Biochemist: The target is the alpha-glucosidase C-terminal domain-containing protein from Jeotgalibaca porci: NVEKEIADGKIFPYYQKLIQLRKEMPLISDGSYKGILLDDKEVYAYVREKDGQRLLVLNHFYGTDYTLTLPEEYVDEAAEVVIGNYETACLQKEMTLRPYETVAFLLK

The starting minibinder is: GDADAILSSEELSEVFRRKAKEVAALMEEAQKNGEYAPEAREQIAAIFKEILELAEKNGLSEEAKQKIRMRFLLITLAV

The two are predicted to dock like this:
């Protein structure tokens, strides 16, 4: 159906970008793993780290907007979005995550 | 089991959360071993397929399913 074809048409370029990131960023392929926000019932979050670079990943599992307060140590309004399933994202203290949003930020 | 029934929004989200924790555990174990084991990759792919089947069965929109597909591609390729 047309809606599925349109959705699937965006998956292939996204897939290619993920493969490229894995090849280009040792942090993504070889970084450590540390879960954070472990008490949050709507979000699964973790940090990957290698050679002083940190990647923060936020995963929202619900179909409605969810607002969380980031721990101060992860607030970084200058953080670069590496990849996500929405076109824009900003890492700030009061985060609103959209339905099923996943986003990865490169921290300073 | 629970896969035969239509789930409430909260029940479905809880299943998704549990499945994501299973993926995270597989990725963490692969990192401890210093390489990405083929069995772990197959297990993660099976979990991904199951999540998409549940999303379909429970009538999630095509937009929601696309977000879920993109998330699991990110987790499996980038984590």
């Amino acid at each position: 159906n047309v809606e599925k074809e349109i959705a699937d048409g965006k998956i292939f370029p996204y897939y290619q970008k993920l493969i490229q990131l894995r090849k280009e960023m040792p942090l993504i392929s070889d970084g450590s793993y540390k879960g954070i926000l472990l008490d949050d019932k709507e979000v699964y979050a973790y940090v990957r780290e290698k050679d002083g670079q940190r990647l923060l990943v936020l995963n929202h599992f619900y179909g409605t907007d969810y607002t969380l307060t980031l721990p101060e140590e992860y607030v970084d309004e200058a953080a670069e979005v590496v990849i996500g399933n929405y076109e824009t994202a900003c890492l700030q203290k009061e985060m609103t995550l959209r339905p099923y949003e996943t986003v990865a930020f490169l921290l300073k | 089991g629970d896969a035969d029934a239509i789930l409430s929004s909260e029940e479905l989200s809880e299943v998704f959360r549990r499945k994501a924790k299973e993926v995270a555990a597989l990725m963490e174990e692969a990192q401890k071993n210093g390489e990405y084991a083929p069995e772990a990759r197959e297990q993660i792919a099976a979990i991904f397929k199951e999540i998409l089947e549940l999303a379909e069965k429970n009538g999630l929109s095509e937009e929601a399913k696309q977000k879920i597909r993109m998330r699991f591609l990110l987790i499996t390729l980038a984590v």

Structural biologist: All structures and binding outcomes here are predictions from modeled complexes, not measurements.

Biochemist: Does S13->Q + E14->L + L60->F make a stronger binder, a weaker one, or neither?

Structural biologist: Weaker, by prediction. Binder S13 originally rests against target Y62, which E14 only grazes, and L60 lies against target Y100. The variant has no reliable placement, so its contacts cannot identify the cause.

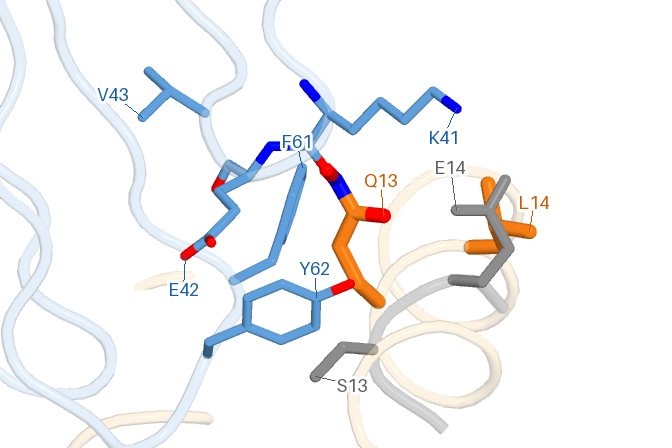
S13->Q and E14->L near target F61 and Y62, with old side chains gray, new ones orange and target residues blue. In every panel, a dashed line is a polar contact in that particular model; the text follows the consensus of the predictions, so the two can differ.

Biochemist: What would you anticipate from A64->I + V79->L?

Structural biologist: Essentially no predicted difference, so neither is kept. Binder I64 meets target Y100 as alanine does, suggesting room for a larger side chain. Position 79 trades packing on target Y46 for glancing contact with I28, Y46 and R48.

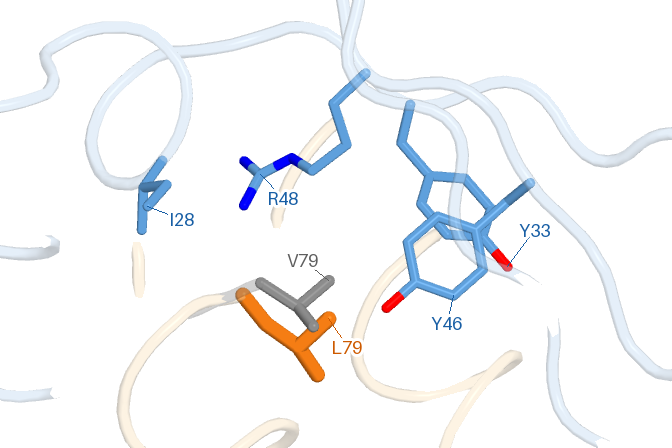
V79->L among target I28, Y46 and R48.

Biochemist: Would F16->V + A24->Q + L73->W bind less well than the best design so far?

Structural biologist: Yes, far less well in the model, with no convincing pose. The original residues sit against target Y100, Y44 and the Y14/Y15 pair, respectively. Shrinking the phenylalanine or enlarging the other two could each spoil that fit.

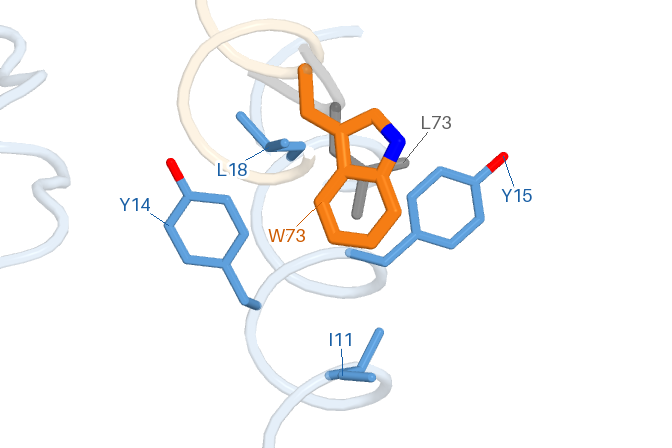
L73->W beside target Y14 and Y15.

Biochemist: True or false: A64->I + L73->T would cost some binding.

Structural biologist: True, predicted binding falls and the placement becomes uncertain. Since I64 is tolerated alongside L79, suspicion falls on binder T73. Short, polar threonine probably covers target Y14 and Y15 less well than leucine.

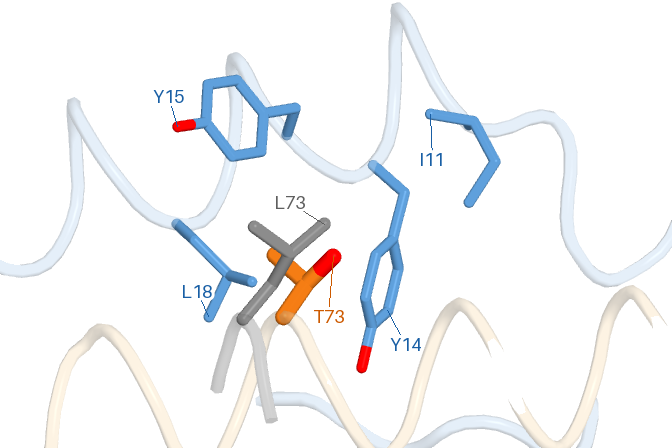
L73->T near target Y14, Y15 and L18.

Biochemist: Is S13->V + R17->L + K67->T stronger, weaker or the same?

Structural biologist: Predicted weaker, without a dependable pose. In the starting design, binder S13 touches target Y62, while R17 and K67 hydrogen-bond to the backbones of target K41 and N85. Leucine's side chain cannot make such a bond, and threonine lacks lysine's reach.

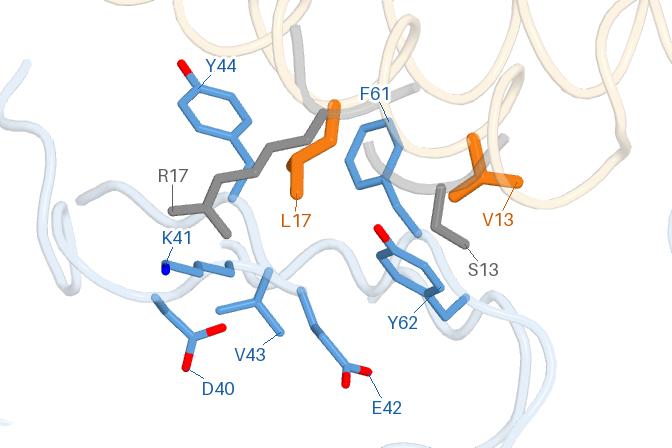
R17->L and S13->V near target K41 and Y62.

Biochemist: What do you expect from M70->L + L73->V?

Structural biologist: A large predicted decline, and no settled pose. The original residues, on the binder's third helix, both lie against target Y14, with M70 also reaching N85 and L73 reaching Y15. Shorter side chains may leave this surface poorly covered.

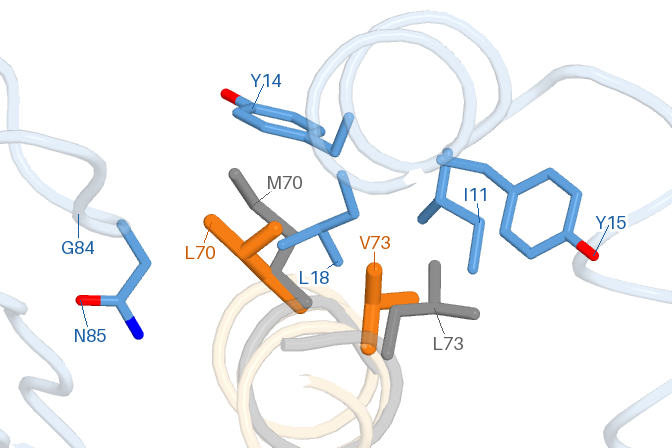
M70->L and L73->V around target Y14, Y15 and N85.

Biochemist: Would E28->M + A64->W + L74->Q bind less well?

Structural biologist: Yes, much less well by prediction, with no trustworthy placement. Binder E28 starts against target Y33, A64 against Y100, and L74 against L18 and T102. A polar amide beside target L18 could be costly, as could tryptophan's bulk at 64.

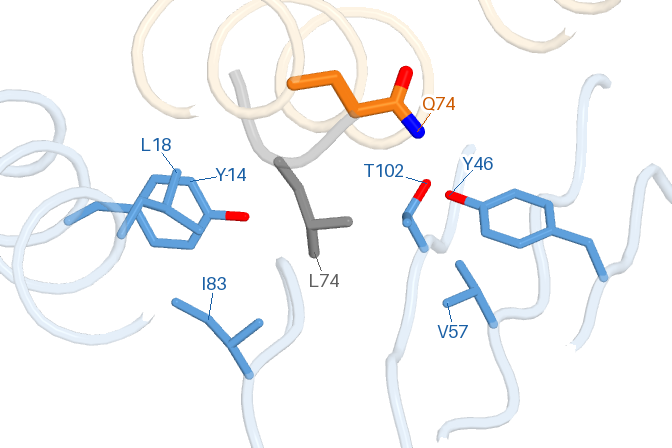
L74->Q near target L18 and T102, with the variant laid onto the earlier design's pose.

Biochemist: True or false: A24->E + K67->Y + M70->Q would lose binding.

Structural biologist: True in the model, and the pose is doubtful. Binder A24 and M70 originally offer nonpolar surfaces to target Y44 and Y14, and both turn polar. K67's fit against target N85 and Y86 may also suffer.

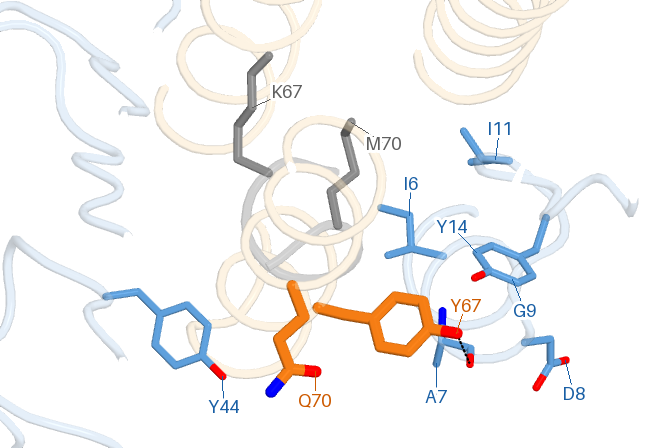
M70->Q and K67->Y, with target residues including I11 and Y14.

Biochemist: Where does Q66->H + A78->M fall: stronger, weaker or unchanged?

Structural biologist: About unchanged in predicted binding, so neither stays. Binder H66 loses glutamine's hydrogen bond to target A7 and merely brushes K10 and I11. M78 exchanges a backbone bond to target R48 for hydrophobic contact with L18, I28 and I83. Gains and losses may cancel.

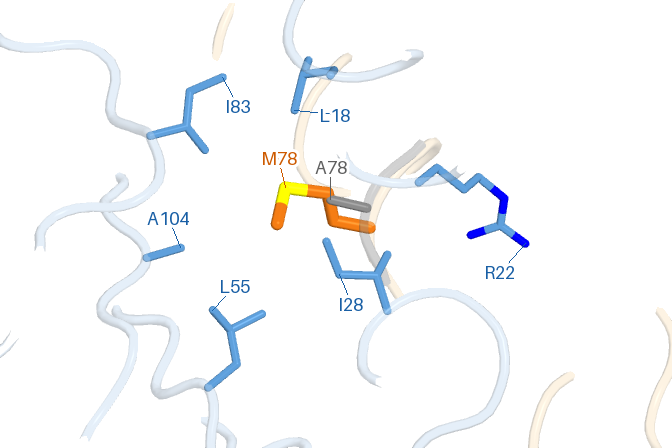
A78->M among target L18, I28 and I83.

Biochemist: What would you anticipate from K49->E + F72->K + L77->Y?

Structural biologist: A large predicted improvement, making this the best design so far. Binder K72 forms a salt bridge with target E5, where phenylalanine has no steady partner. Y77 keeps leucine's contact with target Y15 and its backbone bond to R22, while position 49, in the second helix, stays off the interface. Binder R71 also gains hydrogen bonds to target Y100 and T102. The charge pairing plausibly helps, but no change is isolated.

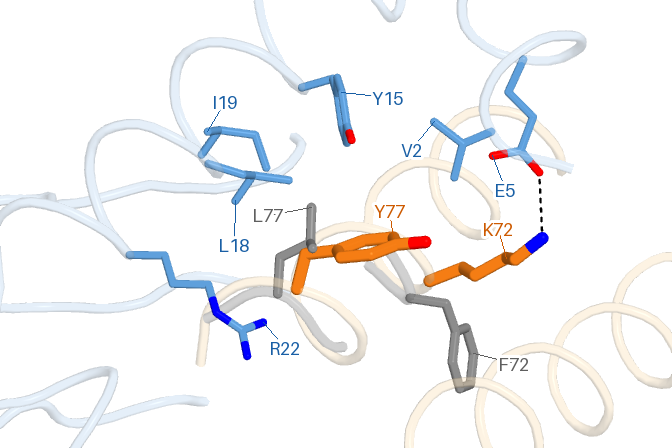
L77->Y and F72->K near target E5, Y15 and R22.

Biochemist: Would adding E14->K + I68->L make it bind less well?

Structural biologist: No, it is predicted to bind better, and both carry forward. Binder L68 meets target Y100 as isoleucine does, and K14 gives up a faint contact with Y62. Along the binder's first helix, F16 now meets target Y62 and V23 meets Y44 and F61, while S13 and R17 let go. That repacking may matter, since the changed residues' own contacts explain little.

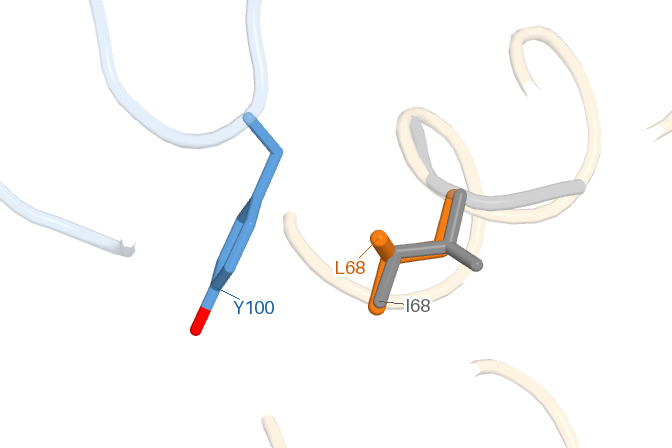
I68->L beside target Y100.

Biochemist: True or false: R71->M + L74->F would cost binding.

Structural biologist: True, the prediction is weaker. Binder M71 still contacts target Y100 and T102, but cannot make arginine's hydrogen bonds to T102 and the H60 and Y100 backbones. F74 leaves target L18 for V57, I83 and A104. The new packing apparently fails to compensate.

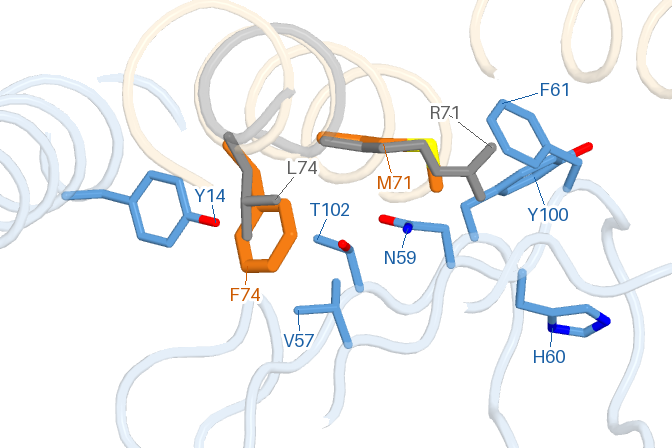
R71->M and L74->F around target V57, H60, Y100 and T102.

Biochemist: How would you class K67->R + M70->E + V79->L: stronger, weaker or the same?

Structural biologist: Weaker in the model, with a shifted pose. Binder R67 retains the bonds to target N85, and L79 moves from target I28 to V57, I83 and A104. E70 loses methionine's contact with target I11 and its backbone bond to Y14. A charge on that largely nonpolar patch is a plausible culprit.

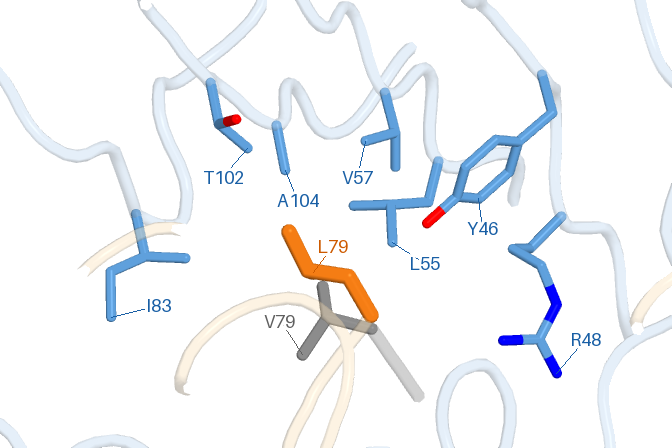
V79->L among target R48, V57, I83 and A104.

Biochemist: What do you expect from A24->M + K65->Q?

Structural biologist: A predicted decline. Binder position 65 has no lasting target contact either way. M24 lies against target L38 and Y44, whereas alanine touches K41. The pose moves and binder V23 loses target Y44 and F61, so the longer side chain may displace the first helix.

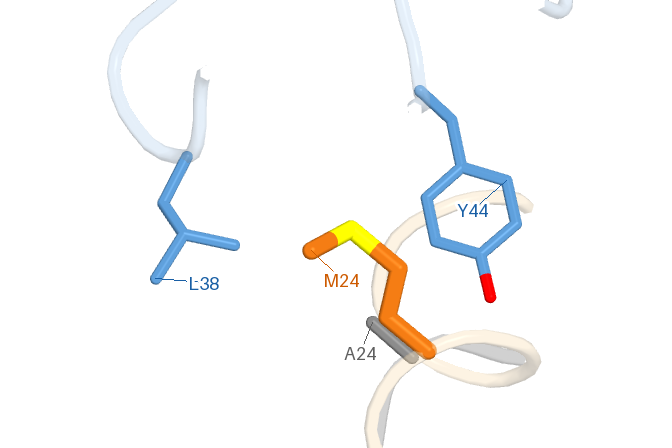
A24->M near target L38 and Y44, with the old binder laid onto the new pose.

Biochemist: Would F16->I + K67->R + A78->L bind less well than the best design so far?

Structural biologist: Yes, far less well by prediction. Binder R67 preserves lysine's contacts, and L78 keeps the backbone bond to target R48 while adding I28. But I16 loses target Y62 and only skims F61, and binder E28 loses its salt bridge to target K41. Removing the aromatic ring may loosen the first helix.

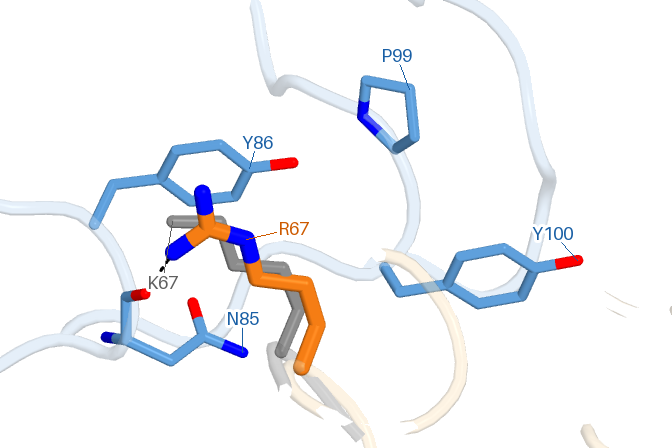
K67->R beside target N85 and Y86.

Biochemist: True or false: F16->M + A20->G + Y77->F would give up binding.

Structural biologist: True, modeled binding drops and the pose shifts. Binder M16 loses target Y62, and G20 scarcely reaches F61, which alanine rests on. F77 keeps tyrosine's packing against target Y15, L18, I19 and R22, but lacks the hydroxyl that bonds to Y15 in the best design so far. Any of these losses could contribute.

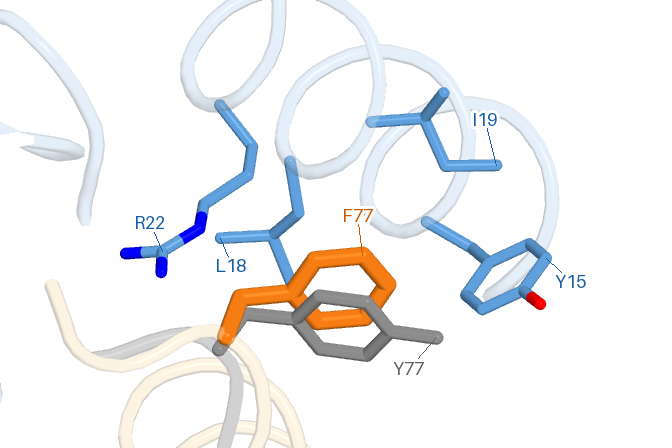
Y77->F among target Y15, L18, I19 and R22.

Biochemist: Is Q31->L + Y36->F + M70->N stronger, weaker or unchanged?

Structural biologist: Predicted weaker, in an altered pose. Binder L31 cannot make glutamine's hydrogen bond to the target G35 backbone and settles against Y33. F36, in a binder loop, loses tyrosine's bond to target Y44 and its contact with Y33. N70 still touches target Y14, but not I11 or N85. Both polar and nonpolar contacts suffer, so blame cannot be assigned.

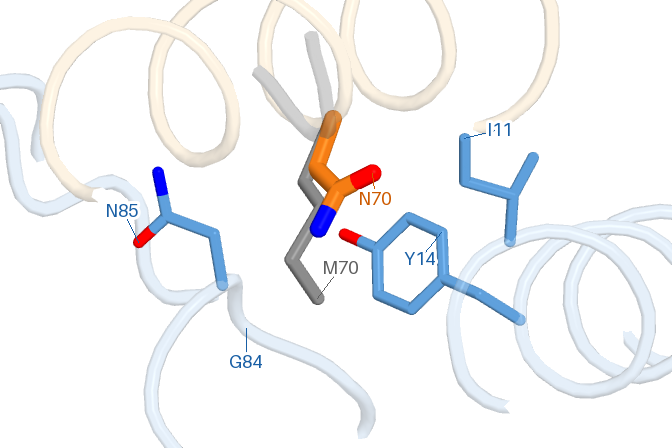
M70->N near target I11, Y14 and N85.

Biochemist: Which design is best overall?

Structural biologist: The one carrying E14->K + K49->E + I68->L + F72->K + L77->Y. It is predicted to bind far better than the start, with a confidently modeled interface: GDADAILSSEELSKVFRRKAKEVAALMEEAQKNGEYAPEAREQIAAIFEEILELAEKNGLSEEAKQKLRMRKLLITYAV

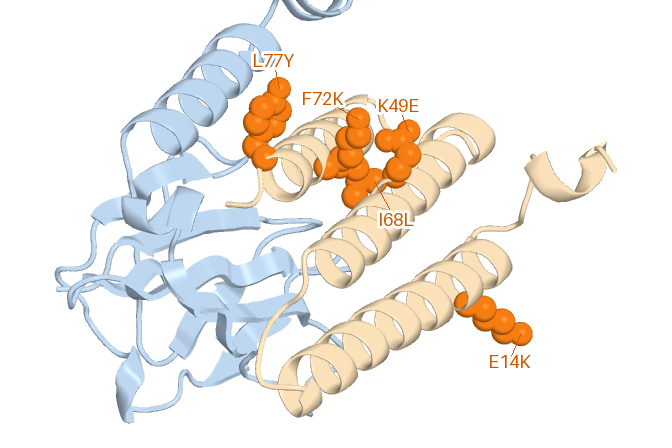
The final complex, with target pale blue, binder pale orange and side chains that differ from the start as orange spheres.

Biochemist: What does this target want from a binder?

Structural biologist: The predictions favor a third helix that lays nonpolar side chains along target I11, Y14, Y15 and L18: binder M70, L73 and L74, followed by Y77 with its hydrogen-bonding hydroxyl. Binder K67 and R71 supply hydrogen bonds to target N85, H60, Y100 and T102, L68 covers Y100, and the tail's backbone bonds to R48.

On the first helix, they favor aromatic F16 against target Y62, and compact A20, V23 and A24 by F61, Y44 and K41. Polar E28, Q31 and Y36 pair with target K41, G35 and Y44. K72 belongs to the favored set, though its salt bridge is not a steady feature of the final model.

The predictions argue against polar or shorter residues at binder 70, smaller or much bulkier ones at 73, larger ones at 24, and removing the ring at 16 or the hydrogen-bonding groups at 31, 36, 71 and 77. Extra hydrophobic bulk at 78 or 79 brings no predicted gain. Because the changes come in groups, each single-position preference remains an inference.